Scientist: The target is a predicted nucleotidyltransferase from Clostridiaceae.

Target sequence: MLNIENEIESLKKYFSRQPDILGVWIVGSYGTEYQREESDIDFAILYNKDINDLEEIKYACDITEILKIDNIDTINLRKAPITLQFKTINEGRTLYEADYIRVCDYIEYVINSYQHNKYYLDQFDKDYFGSF

Starting binder: PSALEEYLARALLRVAPQKRLPKEERQFLKRAQRGLYRILESVEEGNSLSLTESQVARIRDIIAQLERRLGGERSAREAASYLRKALAAAAAN

In silico complex, binder last:
Amino acid sequence: MLNIENEIESLKKYFSRQPDILGVWIVGSYGTEYQREESDIDFAILYNKDINDLEEIKYACDITEILKIDNIDTINLRKAPITLQFKTINEGRTLYEADYIRVCDYIEYVINSYQHNKYYLDQFDKDYFGSF
Amino acid sequence: PSALEEYLARALLRVAPQKRLPKEERQFLKRAQRGLYRILESVEEGNSLSLTESQVARIRDIIAQLERRLGGERSAREAASYLRKALAAAAAN
């Protein structure tokens, strides 16, 4: 079973030196009863600007070097569906925040956007199926 | 950036894992992408125009696996093509 708890402070230090990273959460099964030996550790990363795919790969590589494991995935929250962003802030374990206020603003944005998305999807289902 | 660096970067972006692929293939692509990134990083840091024997061997193995496992995927064929160009660029120096 993968365990990264001894490396958490090293990860936080690494992230604090990356000017483009605003926040990082651990999501998925790590640390839950559903964690399995073959499970990846999922890092959801909030960047403060659009970054290219090569830069995303760099961050993933750096995380594997710090952890000494390859079983990790990274998720670019700016590219993620709003439902995954909401799950991240609601259920994820906060690992790093560059700026408390900016992360709070992001969380508010996600909550508001998720509620608007849910409203329109519920209206579409009612119109299409006629039973709501 | 050198021709070697450019070809490695283009190949690297073509080996991105895709959700629709089986887990084994996604894991292969993920490891290949990270391995190619470390080769590119080494080349950039050293301002190198060539590759070490171990880097060449790694790239040739990745090409072989791309073609054997993912020959039906356009991105995998493109990646293999760029990797062959990288090998050729490195050999010219």

Colleague: All the structures and binding effects here come from computation, not measurement.

Scientist: What does S75A do? The binder's S75 is in helix 4, with no lasting target contact.

Colleague: Predicted affinity is about the same, so the starting design remains the running best. Alanine doesn't engage the target either.

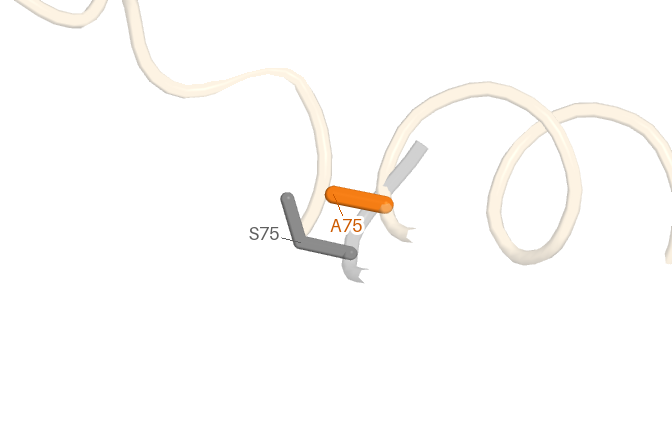
S75A, with the old side chain gray and the new one orange; target residues, otherwise blue, are too distant to be drawn. Each close-up shows one of several predicted models, with close polar atoms joined by dashes; the description keeps to bonds found in a majority of the models.

Scientist: And N47E, at a binder loop residue that has no regular partner on the target?

Colleague: The mutant scores level with the start and isn't kept. E47 finds no partner, though the binder's K23 now meets the target's E38.

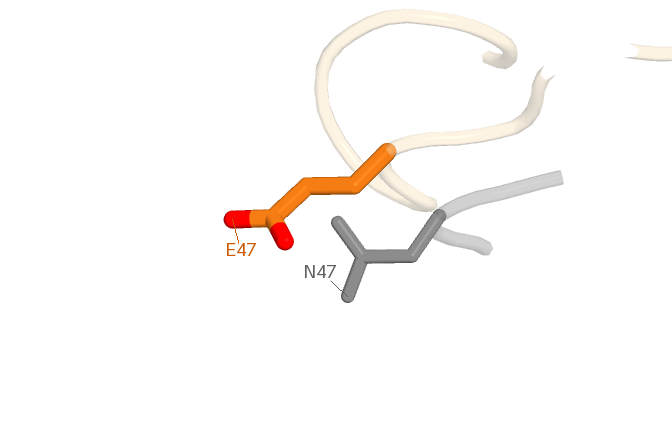
N47E, with no target residue near enough to show.

Scientist: In binder helix 2, K30 forms salt bridges with the target's D40 and D73. What about K30I?

Colleague: Predicted affinity falls, so lysine stays. Isoleucine rests against the target's D70 but cannot pair with an acid, and the binder's R34 loses hydrogen bonds to the target backbone. The binder's K19 and R26 take over D73 and D40, respectively, apparently without making up the loss.

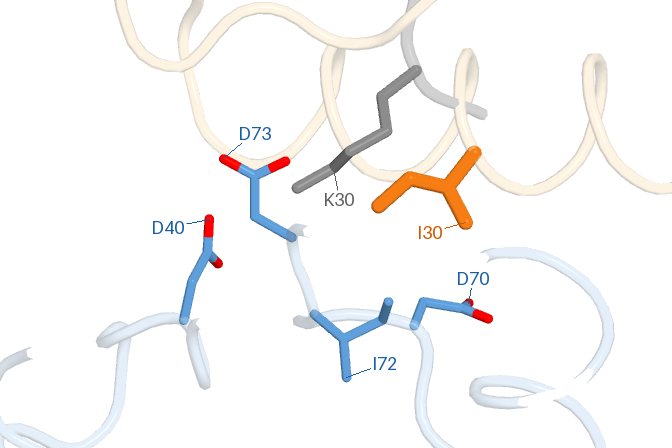
K30I beside target residues D40, D70, I72 and D73.

Scientist: Y37, on the same helix, lies against the target's I57, K58 and C61. How does Y37F fare?

Colleague: It makes no appreciable difference to predicted affinity, and tyrosine is retained. Phenylalanine covers the same residues, suggesting that the ring does the work and the hydroxyl adds little.

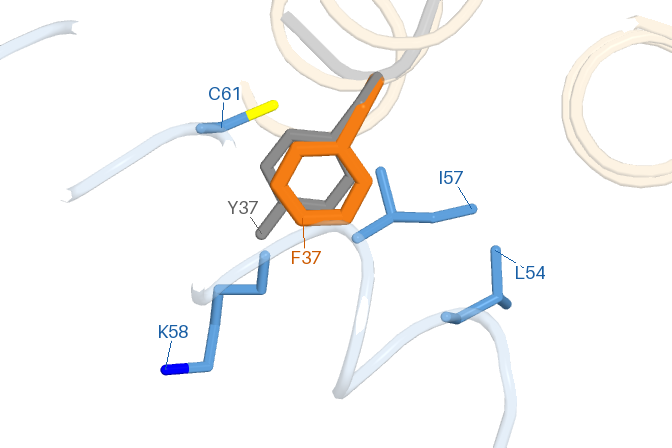
Y37F with target residues L54, I57, K58 and C61.

Scientist: R31E reverses a helix 2 charge that pairs with the target's D70. What happens?

Colleague: It scores about even with the running best and isn't adopted. E31 sits near the like charge of D70, but the binder's R34 trades its backbone hydrogen bonds for a salt bridge to that acid, which may compensate.

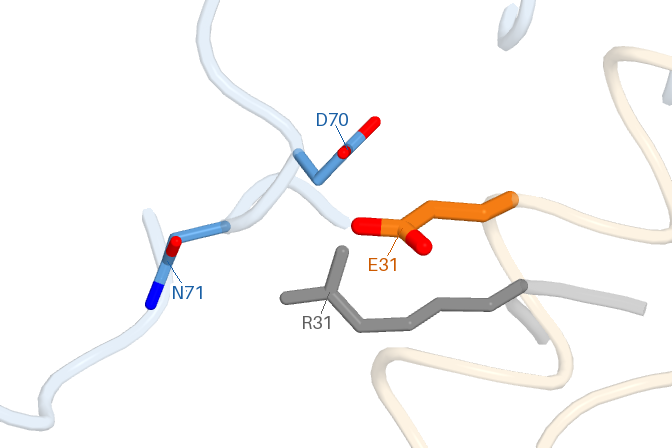
R31E near the target's D70 and N71.

Scientist: What about L21F? That leucine is in a binder loop and makes no consistent target contact.

Colleague: Predicted affinity rises, making L21F the running best. F21 has no consistent contact either. The binder's R34 swaps hydrogen bonds to the target's D70 and I72 backbone for a D70 salt bridge, and the binder's L12 leaves the target's I57. These contacts don't clearly explain the gain.

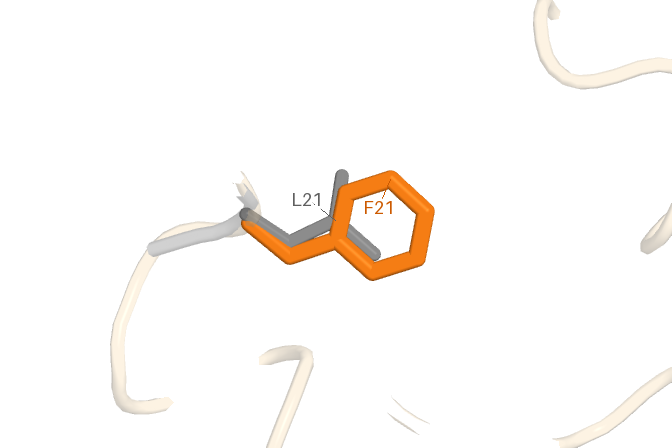
L21F, with the old binder overlaid on the new pose and no target residue close enough to draw.

Scientist: In binder helix 2, R38 makes salt bridges to the target's D62 and E65. What does adding R38N do?

Colleague: That mutant is expected to be a much weaker binder and is dropped. Asparagine holds no stable contact with the target. It is neutral and probably too short to reach those acids on the target helix.

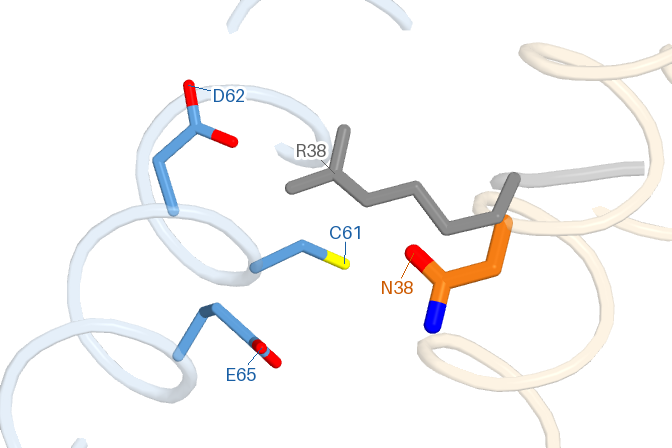
R38N with target residues C61, D62 and E65.

Scientist: Q27, earlier in helix 2, hydrogen-bonds to the target's N71. How does Q27K compare?

Colleague: It scores below the running best and is set aside. Lysine loses the N71 bond and finds no replacement, while the binder's R34 returns from its salt bridge to backbone bonding. Even near an acidic loop, an extra positive charge seems of little use without a partner.

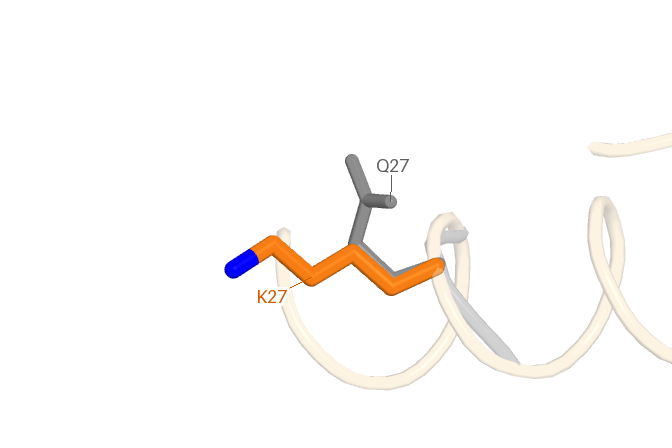
Q27K, with the old binder superimposed on the new pose and no target residue within drawing range.

Scientist: And Q27L, replacing that same N71-bonding glutamine?

Colleague: This edit is expected to enhance affinity, so the running best becomes L21F+Q27L. Leucine gives up the hydrogen bond and settles against the target's D70. Even a polar loop offers carbon atoms to lean on, and that close fit may be worth more than a hydrogen bond that competes with water.

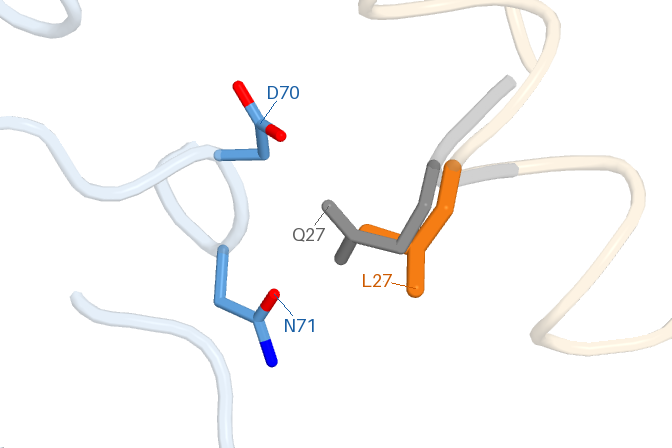
Q27L beside the target's D70 and N71.

Scientist: E44 lies late in binder helix 2, without a persistent target contact. What comes of E44R?

Colleague: Predicted affinity holds steady, and the edit isn't carried forward. Arginine only grazes the target's L54, probably too lightly to matter.

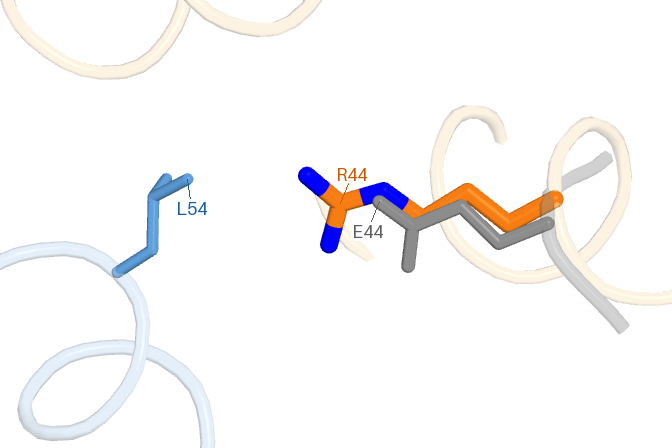
E44R with target residue L54.

Scientist: In the running best, L12 of helix 1 touches the target's L54 and I57. What about L12T?

Colleague: It is predicted to stabilize the complex, and L12T+L21F+Q27L is now the running best. Threonine keeps L54 but lets go of I57. The binder's K30 gains a hydrogen bond to the target's N71, and the binder's R34 exchanges its D70 salt bridge for bonds to the backbone of D70 and I72. Perhaps the smaller side chain lets helix 2 sit better against that part of the target.

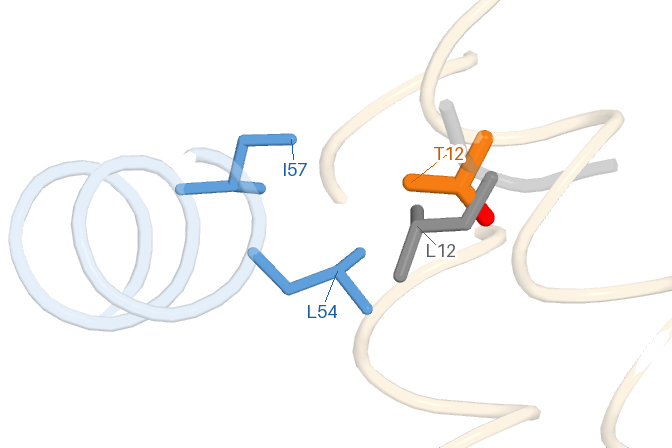
L12T with target residues L54 and I57.

Scientist: Besides making those backbone bonds, R34 in helix 2 lies along the target's C61, T64 and I72. What does R34N do?

Colleague: It is expected to reduce affinity, so arginine remains. Asparagine touches only C61, and the binder's L27 and K30 lose contact with the target's N71. Arginine's length probably lets it span from the target helix to the neighboring loop and strand.

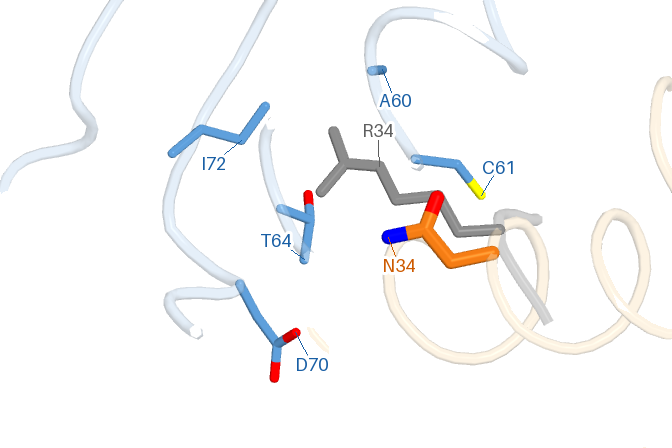
R34N among target residues A60, C61, T64, D70 and I72.

Scientist: The binder's K30 currently engages the target's D40, D73 and N71. How does K30E turn out?

Colleague: Predicted affinity falls sharply, and the edit is rejected. The binder can't be placed reliably, so there are no new contacts to describe. Repulsion from D40 and D73 is the likely cause, consistent with the smaller penalty for neutral isoleucine.

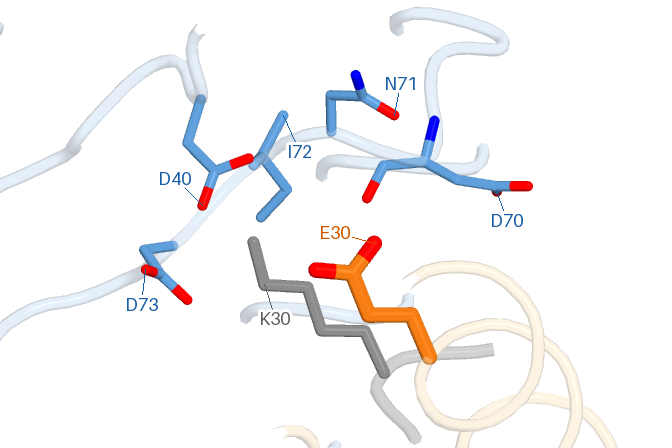
K30E with target residues D40, D70, N71, I72 and D73.

Scientist: What if R38H replaces the binder arginine that pairs with the target's D62 and E65?

Colleague: The mutant is expected to be a weaker binder, leaving the running best as it is. Histidine hydrogen-bonds to E65, but the salt bridges disappear. Being shorter and mostly neutral, it seems only a partial substitute.

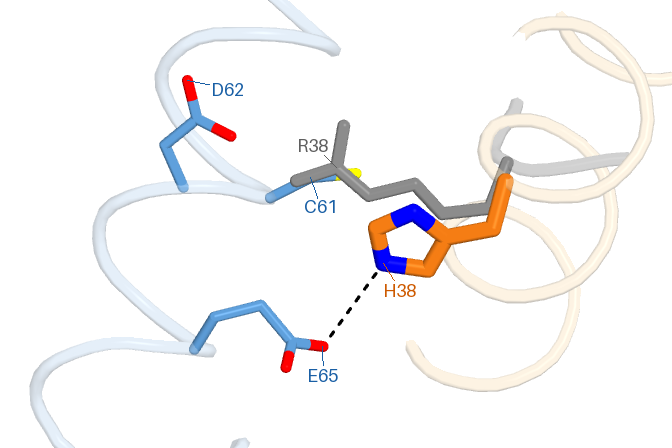
R38H near the target's C61, D62 and E65.

Scientist: And K85E, in binder helix 4, where lysine has no sustained contact with the target?

Colleague: Predicted affinity is essentially unchanged, so K85 stays. Glutamate is just as uninvolved, which probably explains why the charge reversal is tolerated.

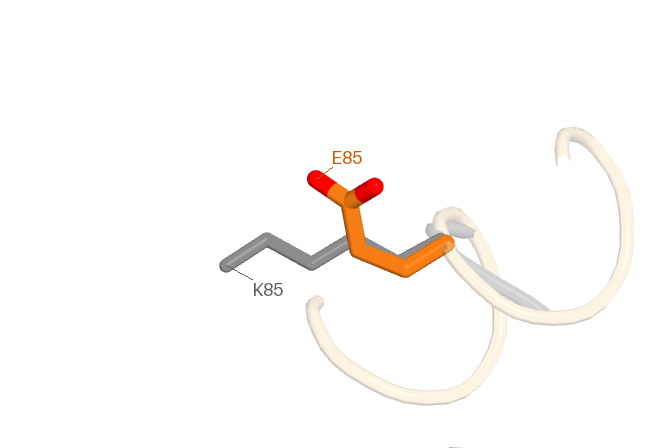
K85E, with no target residue close enough to appear.

Scientist: R38Y puts a larger ring in place of the arginine bridging to the target's D62 and E65. What is the result?

Colleague: It is predicted to destabilize the complex greatly and isn't kept. Tyrosine does hydrogen-bond to D62 and the backbone of the target's C61, and it presses against C61 and E65. However, the salt bridges are gone, as are some of the binder's contacts with the target's D70 and N71. Taken with asparagine and histidine, this suggests that neutral contacts cannot replace a long, positively charged side chain here.

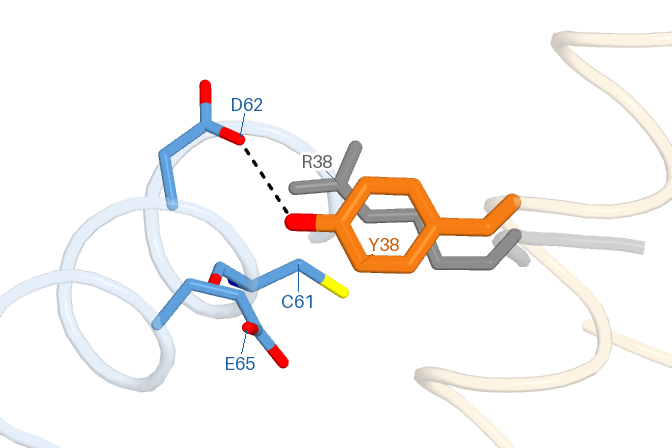
R38Y alongside target residues C61, D62 and E65.

Scientist: The binder's R31 leans on the target's D70 and forms a salt bridge with it. What about R31K?

Colleague: It scores far below the running best, so arginine is retained. The binder shifts, with lysine pairing with the target's D73 and hydrogen-bonding to the T74 backbone. The binder's L27 and K30 lose the target's N71, and its R34 loses the bond to the D70 backbone. Since R31E was tolerated in the starting design, the shift is a likelier cause than the missing D70 salt bridge alone, though the different backgrounds limit that comparison.

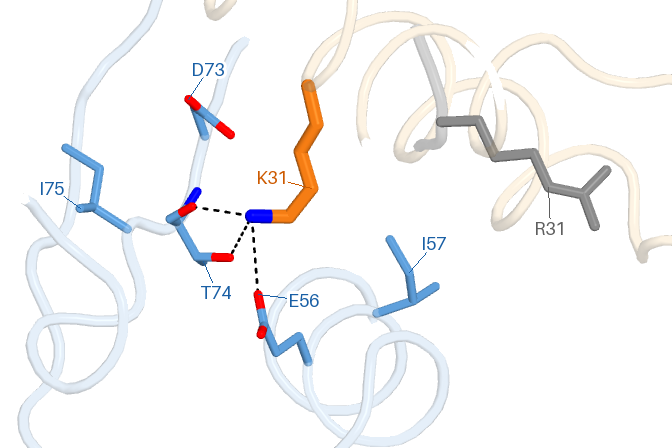
R31K, with the old binder overlaid on the new pose, among target residues E56, I57, D73, T74 and I75.

Scientist: Which design comes out best overall?

Colleague: L12T+L21F+Q27L, which scores far above the start and has a confidently predicted interface.

Final binder: PSALEEYLARATLRVAPQKRFPKEERLFLKRAQRGLYRILESVEEGNSLSLTESQVARIRDIIAQLERRLGGERSAREAASYLRKALAAAAAN

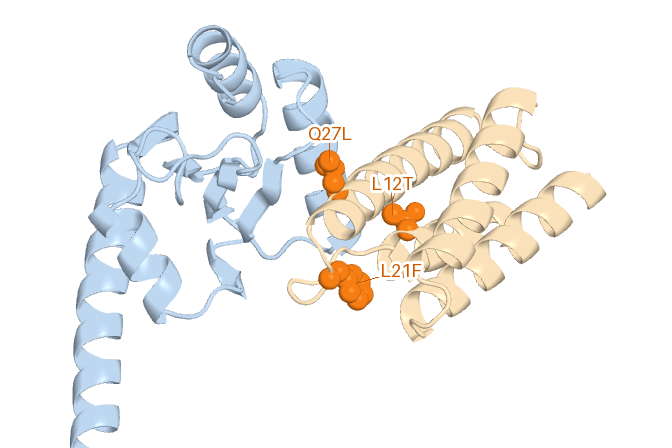
The final complex, with the target pale blue, the binder pale orange and the side chains changed by L12T+L21F+Q27L as orange spheres.

Scientist: So what does this target want from a binder?

Colleague: The predictions favor a helix that brings long, positive side chains to the target's acids and exposed backbone. That means lysine at binder position 30 for the target's D40 and D73, arginine at 38 for D62 and E65, and arginine at 34 to reach the backbone of D70 and I72. Alongside these, an aromatic ring at binder position 37 covers the target's I57, K58 and C61, while the binder's T12, L13 and L40 gather around the target's L54. In the binder, threonine is preferred to leucine at 12, leucine suits position 27 against the target loop, and phenylalanine is favored at 21 for reasons that remain unclear.

The predictions argue against removing or reversing the charge at 30, shortening 34 to asparagine, or putting neutral residues at 38, even ones that hydrogen-bond. They also disfavor lysine at 27 or 31, so the placement of a positive charge seems to matter as much as its presence. The edits tried at 44, 47, 75 and 85, at or beyond the edge of the interface, offer no predicted gain.